Designing a small binder for a cytochrome c family protein

A site that mixes oily side chains, charged groups and exposed backbone poses a chemical problem: a binder must cover the nonpolar surface without stranding polar groups that give up their water. Here the site belongs to a mono/diheme cytochrome c family protein from Inmirania thermothiophila, and the binder is a 69-residue helical miniprotein. All structures and binding effects described here are computed, not measured.

Target sequence: MGYMDTGGRHVTIRSLLAALALAGAWTAAAATELRSDFARVMRGARVFQQHCAACHGRTAQGSPDWRRRGPDGRFPPPPLDGSGHAWHHPTAVLREVIREGTVKDGGGMPAWKGRLDEGQIDDVIAWIQSRWPEPVYRRWQEIERRSGRR

Starting binder: MEMTPEERAREFKFMLDQLLGMKNPYAFRALKQLLEKFPEYKEEIEKAYEKIKEKIPRRERREEEEEEE

Predicted complex (target, then binder):
């Protein structure tokens, strides 16, 4: 073990550990943000598995031919993993879509208001957004920022 | 209320699985939280960091994000 090593070879995990060990106010703010962010995603994962994965797939990949109406005249479950259209919307729009469902718009998703509380809806949205590839996530962040809905 | 070692292992596995599915820089913040909560799994978390780093160029995205602010 190289205890005299000053190089960046140790920067990966050691840098993360050092950041967590820094002065209280900065460390406390970082810990609060991390705990809130990841805890929300973890709760969202459970909501998704219990209520959404049967239709959208365990990895949110959606149905293979999701762009076309199926035999029942309705659009199949779209992907929510960043390969579909979900990332085009700010969080407030996603919340409304989950709340109201898509049946009135030709989809097959039922309304979730009254079945999931608002916290669960926000939790599952956070999980969905955590699945988006970096380029998609960055573009969505710009959309979210411009919507003014924080 | 303390979790048993078996409960901690199950929770760690679930959280690690969710973290490994992340494809954006949020994963690096999640790594810090996971290490804080489960220091006994440091080696597994290091392996996860290496996998995520391959998918998400952290240095490049952080620099761009910080410069925009």
């Amino acid at each position: 073990m190289g205890y005299m090593d000053t190089g960046g070879r140790h920067v990966t995990i050691r840098s993360l550990l050092a950041a967590l060990a820094l002065a209280g106010a900065w460390t406390a703010a970082a810990a609060t943000e991390l705990r809130s962010d990841f805890a929300r995603v973890m709760r969202g994962a459970r909501v998704f598995q219990q209520h959404c994965a049967a239709c959208h797939g365990r990895t949110a990949q959606g149905s293979p031919d999701w762009r076309r109406r199926g035999p029942d005249g309705r659009f199949p479950p779209p992907p929510l993993d960043g390969s579909g259209h979900a990332w085009h919307h700010p969080t407030a729009v996603l919340r409304e879509v989950i709340r109201e469902g898509t049946v009135k718009d030709g989809g097959g998703m039922p309304a979730w208001k009254g079945r999931l509380d608002e916290g669960q809806i926000d939790d599952v949205i956070a999980w969905i957004q955590s699945r988006w590839p970096e380029p998609v996530y960055r573009r969505w962040q710009e959309i979210e920022r411009r919507s003014g809905r924080r | 209320m303390e979790m048993t070692p078996e409960e901690r292992a199950r929770e760690f596995k679930f959280m690690l699985d969710q973290l490994l599915g992340m494809k954006n820089p949020y994963a690096f913040r999640a790594l810090k939280q996971l290490l804080e909560k489960f220091p006994e799994y440091k080696e597994e978390i290091e392996k996860a960091y290496e996998k995520i780093k391959e998918k998400i160029p952290r240095r490049e995205r952080r620099e761009e994000e910080e410069e925009e602010e």

In the starting model, the binder's first two helices lie against the target's Phe38 and Met42, and the loop between them meets the target's stretch from Ser130 to Glu134. Every mutation is in the binder, and each variant is compared with the working design, the best one so far.

What do E50L and E65R do in the third and fourth helices? The pair is predicted to be harmless, with no gain. Binder Glu50 only grazes target Thr12, and neither new side chain holds a contact. The binder moves and its Tyr49 leaves Thr12, but the working design stays.

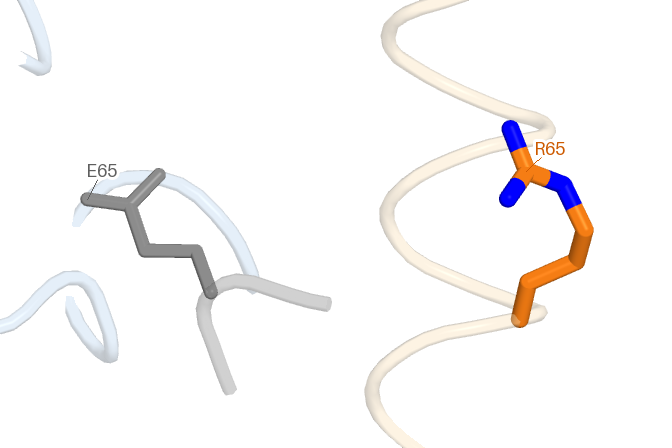
E65R, with the old binder overlaid on the new pose and no target residue in range; close-ups show old side chains in gray, new ones in orange and target residues in blue. Here and below, any dashes link polar atoms that lie close in one sampled model; the description keeps to bonds found in a majority of the models.

How does K53Q fare with E68L? It comes out level in the prediction and is not kept. Neither position engages the target before or after, which probably explains why removing these charges matters little.

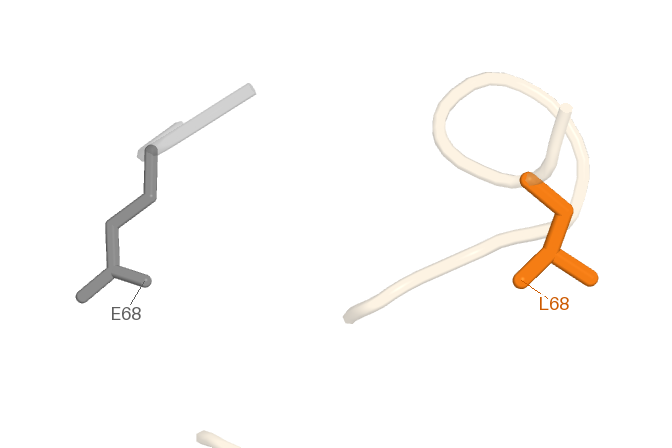
E68L, with the old binder overlaid on the new pose and no target residue nearby.

What follows from Q18R in the first helix and R29F in the second? They are expected to hurt badly. Binder Gln18 rests against target Met42 and Ala45 and hydrogen-bonds to Trp127 and Arg131, while binder Arg29 forms a salt bridge with target Asp37. The variant has no reliable placement. A long cation may fit poorly beside target Arg131, and phenylalanine cannot form a salt bridge, but neither mutation can be singled out.

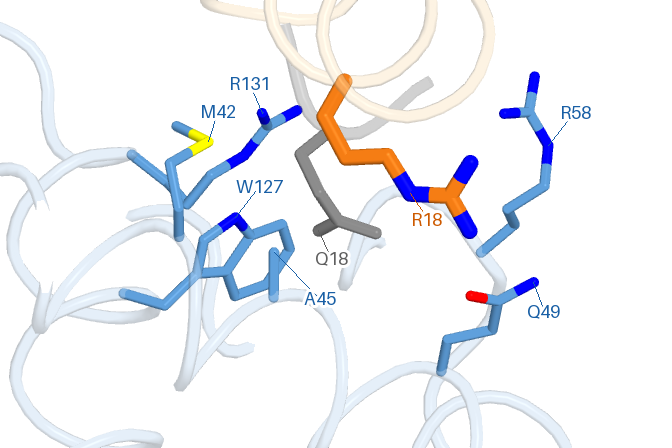
Q18R amid target residues including Met42, Ala45, Trp127 and Arg131.

What does D17E do in the first helix? The prediction is essentially unchanged. The longer acid reaches target Arg58, where aspartate has no partner, but the binder slides and loses contact with target Leu34 through its Gln33, and with Thr12 through its Tyr49. The new salt bridge brings no net gain.

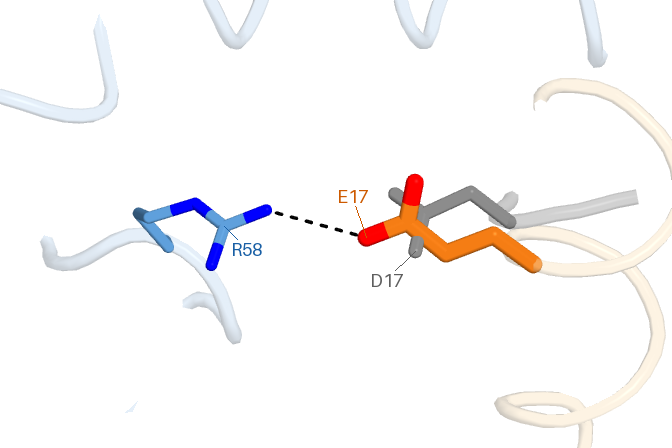
D17E with target Arg58.

What happens with F14V, in the same helix? It comes out far ahead in the prediction and becomes the working design. Binder Phe14 lies against target Met42 and Arg46, whereas valine only brushes Met42. As the binder resettles, its Pro25 meets target Tyr137 and its Glu11 loses a salt bridge to target Arg46. The local contacts do not explain the gain, which may come from the new seating.

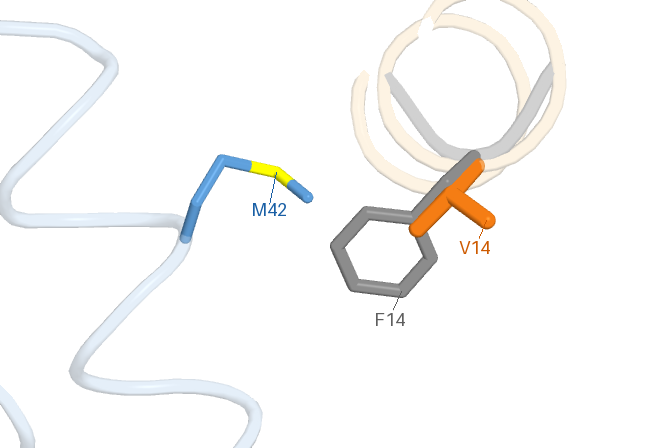
F14V near target Met42, with the old binder overlaid on the new pose.

What does D17E do alongside Val14? Again it is predicted to be harmless, and it is left out. This time neither acid holds a target partner.

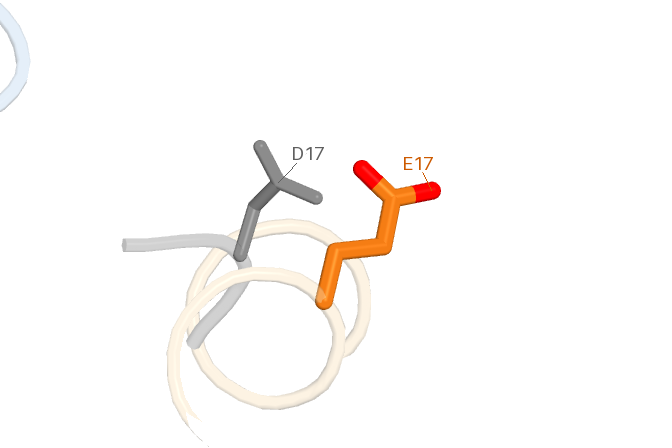
D17E, with no target residue close enough to draw.

How do M15L in the first helix and I56L in a later loop fare? They come out far behind in the prediction, with no trustworthy pose. Binder Met15 fits against target Phe38 and Met42, while binder Ile56 just skims target Glu134. Branched leucine may fit less well than flexible methionine, though the pairing leaves that uncertain.

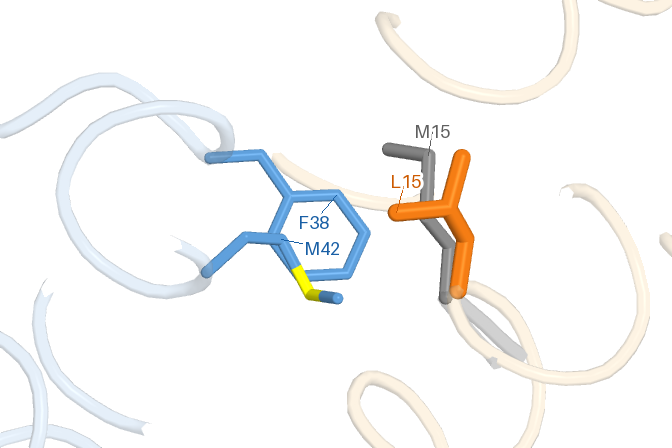
M15L with target Phe38 and Met42, the variant overlaid on the earlier pose.

What about N24Y in the connecting loop with R59Y in the fourth helix? The pair is predicted to be very harmful, leaving the binder's position uncertain. Binder Asn24 hydrogen-bonds to the target backbone at Gln129, Ser130 and Trp132, a spot where tyrosine may be too bulky. Removing binder Arg59 from beside target Arg138 should ease charge repulsion, but any relief is not enough.

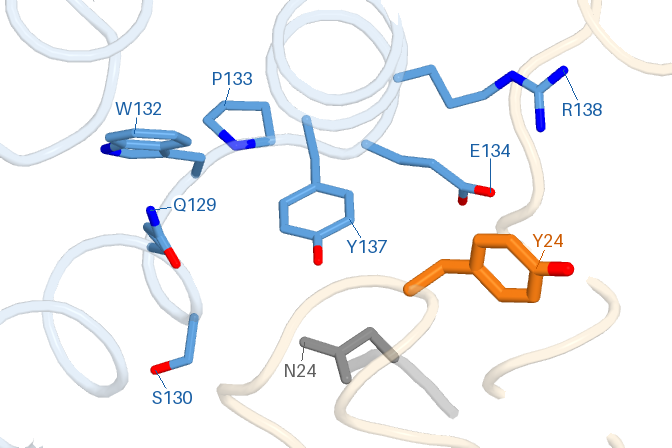
N24Y among target residues including Gln129, Ser130, Trp132 and Tyr137.

What results from K23R in that loop and Y26L in the second helix? They are expected to help, and both join the working design. Like lysine, binder Arg23 touches target Pro133 and bonds backbone to backbone with Glu134, but it adds hydrogen bonds to the backbone of Ser130 and Arg131. Binder Tyr26 bonds to the backbone of target Asp37 and Phe38; leucine instead leans on Ser130 and Tyr137. A better-anchored loop is a plausible cause, though the credit cannot be divided.

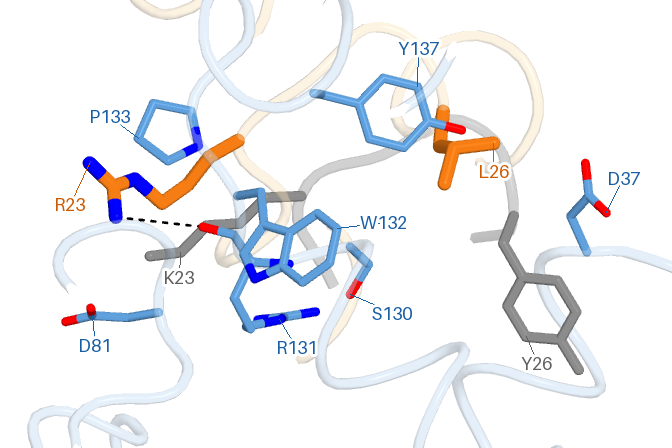
K23R and Y26L with target residues including Asp37, Ser130, Arg131, Pro133 and Tyr137.

How does V14F fare with A30F in the second helix? The variant comes out ahead in the prediction and is carried forward. Binder Ala30 touches only target Phe38, while Phe30 also covers Asp37 and Val41, near where Tyr26 used to sit. The restored Phe14 meets target Ala45 and Arg46, the salt bridge from binder Glu11 returns, and binder Arg23 reaches the backbone of target Asp81. Since removing Phe14 was favored earlier, either its value depends on the surrounding residues or Phe30 outweighs its cost.

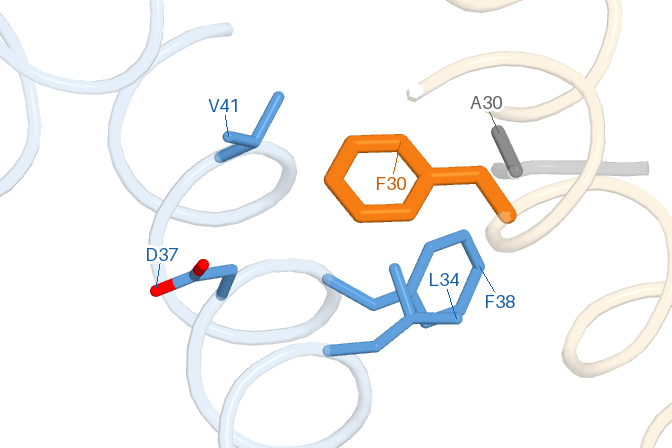
A30F with target Leu34, Asp37, Phe38 and Val41.

What do the loop mutations M22A and Y41F do? They are expected to hurt greatly. Binder Met22 lightly touches target Ser130 and Arg131, alanine only the latter, and binder position 41 stays clear of the target. Binder Leu19 also leaves target Phe38, and binder Asn24 leaves Tyr137, suggesting an indirect effect.

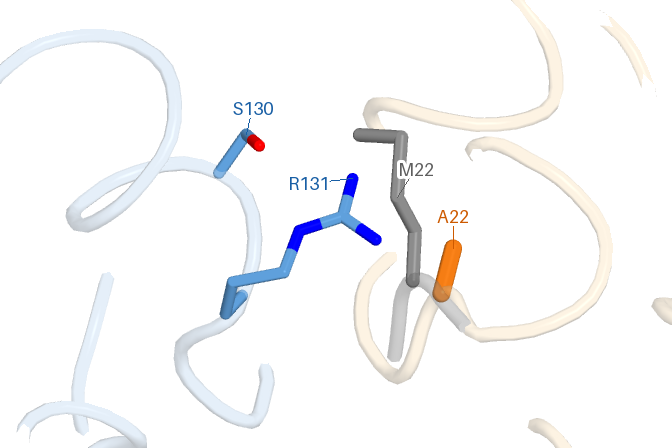
M22A beside target Ser130 and Arg131.

What happens with L19Q and L34H, in the first and second helices? The variant falls far behind in the prediction. Both binder leucines sit against target Phe38. Their replacements dock differently, with Gln19 at target Leu34 and His34 at Asp37 and the backbone of Phe38. Polar side chains probably make a poor cover for that aromatic ring.

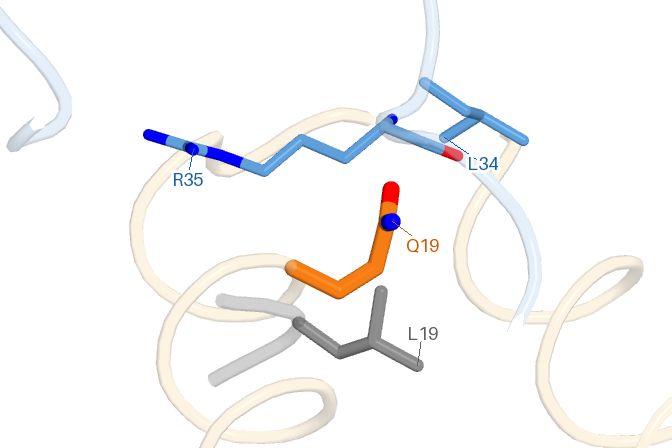
L19Q with target Leu34 and Arg35, the old binder overlaid on the new pose.

How do E36V in the second helix and K42Y in the third fare? They are predicted to be strongly harmful. Binder Glu36 loses its salt bridge to target Arg35. In the altered pose, Val36 meets target Ser130 and Arg131, and Tyr42, replacing an unengaged lysine, meets Met42, Arg46 and Gln49. These additions apparently cannot repay what is lost, including binder Leu19's contact with target Phe38 and binder Arg23's bonds to Asp81 and Arg131.

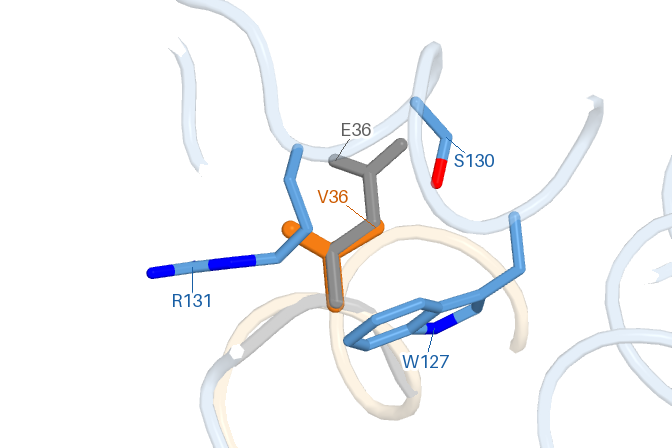
E36V with target Trp127, Ser130 and Arg131, the old binder overlaid on the new pose.

What does M22A do alone? It comes out behind in the prediction, though less so than with Y41F, which suggests that Y41F adds a cost. Alanine and methionine both skim target Ser130 and Arg131, so direct contacts do not explain the loss.

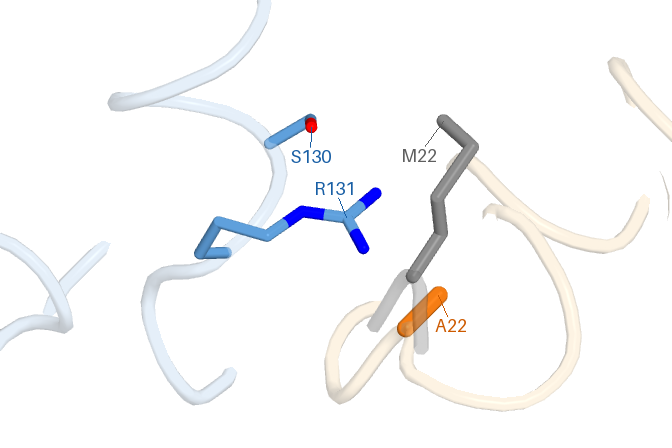
M22A near target Ser130 and Arg131.

And M22F? It is expected to hurt severely, even though the ring makes fuller contact with target Ser130 and Arg131. With both smaller and bulkier residues disfavored, methionine's size and flexibility may be what support the binder's loop.

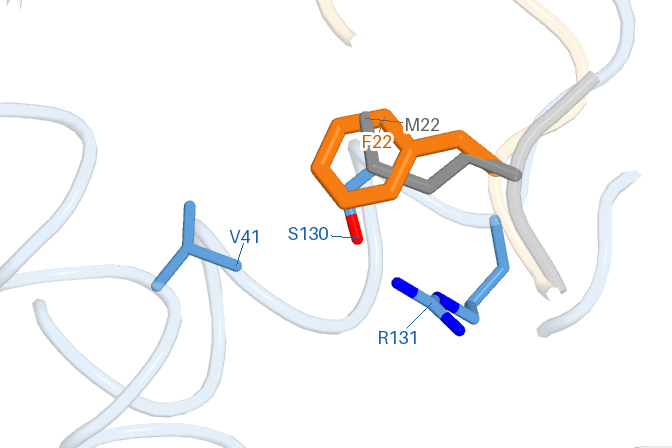
M22F with target Val41, Ser130 and Arg131.

What comes of L26R and R29N in the second helix? They are predicted to be harmless, but are not adopted. Binder Leu26 now only grazes target Tyr137; arginine hydrogen-bonds to it and forms a salt bridge with Asp37. Binder Asn29 touches target Leu34 as Arg29 does. Lost contacts, from binder Asn24 to target Tyr137 and binder Leu34 to target Phe38, may cancel the gains.

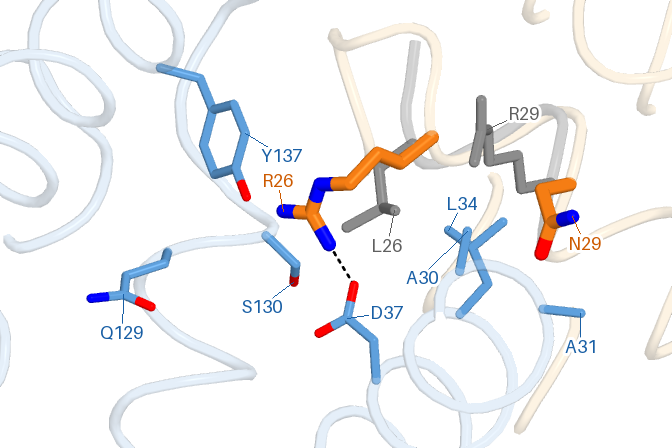
L26R and R29N with target residues including Leu34, Asp37 and Tyr137.

What do N24P and P25S do where the loop enters the second helix? The variant comes out even in the prediction and is set aside. Proline loses binder Asn24's bonds to the backbone of target Ser130 and Trp132. However, serine hydrogen-bonds to target Glu134, which Pro25 merely rests against, and binder Arg23 switches to the backbone of target Gln129 and Ser130. These replacement bonds may compensate.

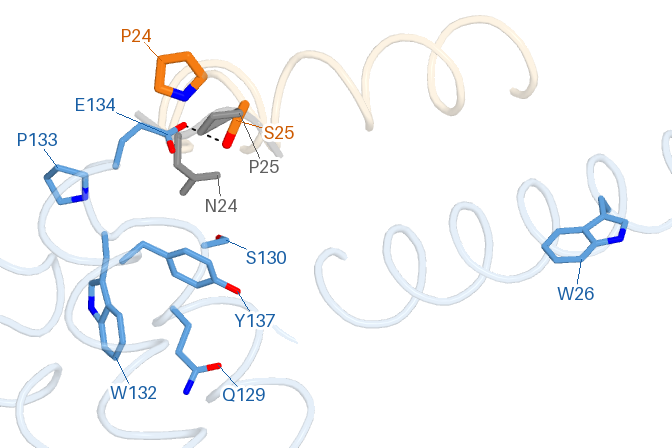
N24P and P25S with target residues including Gln129, Ser130, Trp132 and Glu134.

What does Q18N do in the first helix? It is predicted to be harmless, with no benefit, so glutamine stays. The shorter amide no longer reaches target Ala45 but keeps the contact with Met42 and the hydrogen bonds to Trp127 and Arg131.

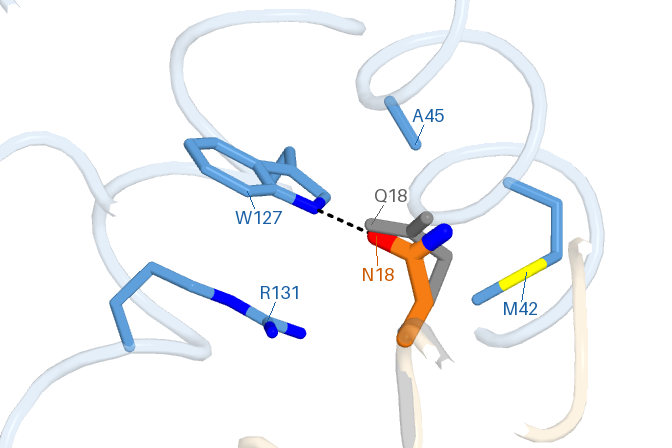
Q18N with target Met42, Ala45, Trp127 and Arg131.

The best design overall carries K23R, Y26L and A30F, with Phe14 restored. It comes out far ahead of the start in the prediction, with a confidently modelled interface.

Final binder: MEMTPEERAREFKFMLDQLLGMRNPLAFRFLKQLLEKFPEYKEEIEKAYEKIKEKIPRRERREEEEEEE

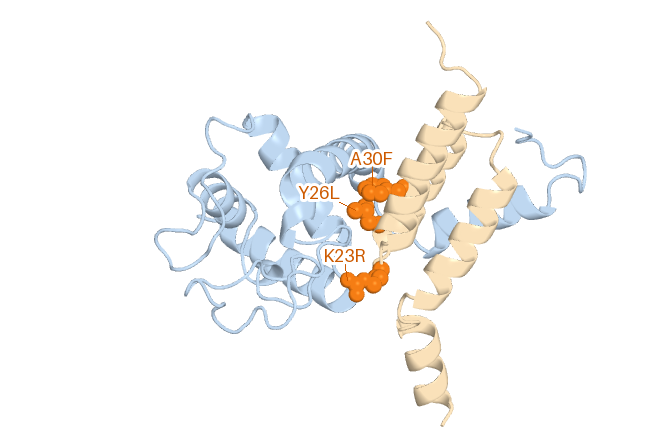
The whole final complex, with the target pale blue, the binder pale orange and side chains that differ from the start as orange spheres.

For this target, the predictions favor a nonpolar cover over its Phe38, Val41 and Met42, supplied by binder Met15, Leu19, Phe30 and Leu34. They favor an amide at binder position 18 facing target Trp127 and Arg131, methionine at 22, and a loop that hydrogen-bonds to the target backbone from Ser130 to Glu134, here through Arg23 and Asn24. Binder Glu11 and Glu36 pair with target Arg46 and Arg35, while the preferred size at position 14 may depend on context. Avoid alanine or phenylalanine at 22 and, on the evidence of paired mutations, polar residues at 19 and 34 or bulky ones at 18 and 24. Extra contacts alone do not ensure stronger predicted binding.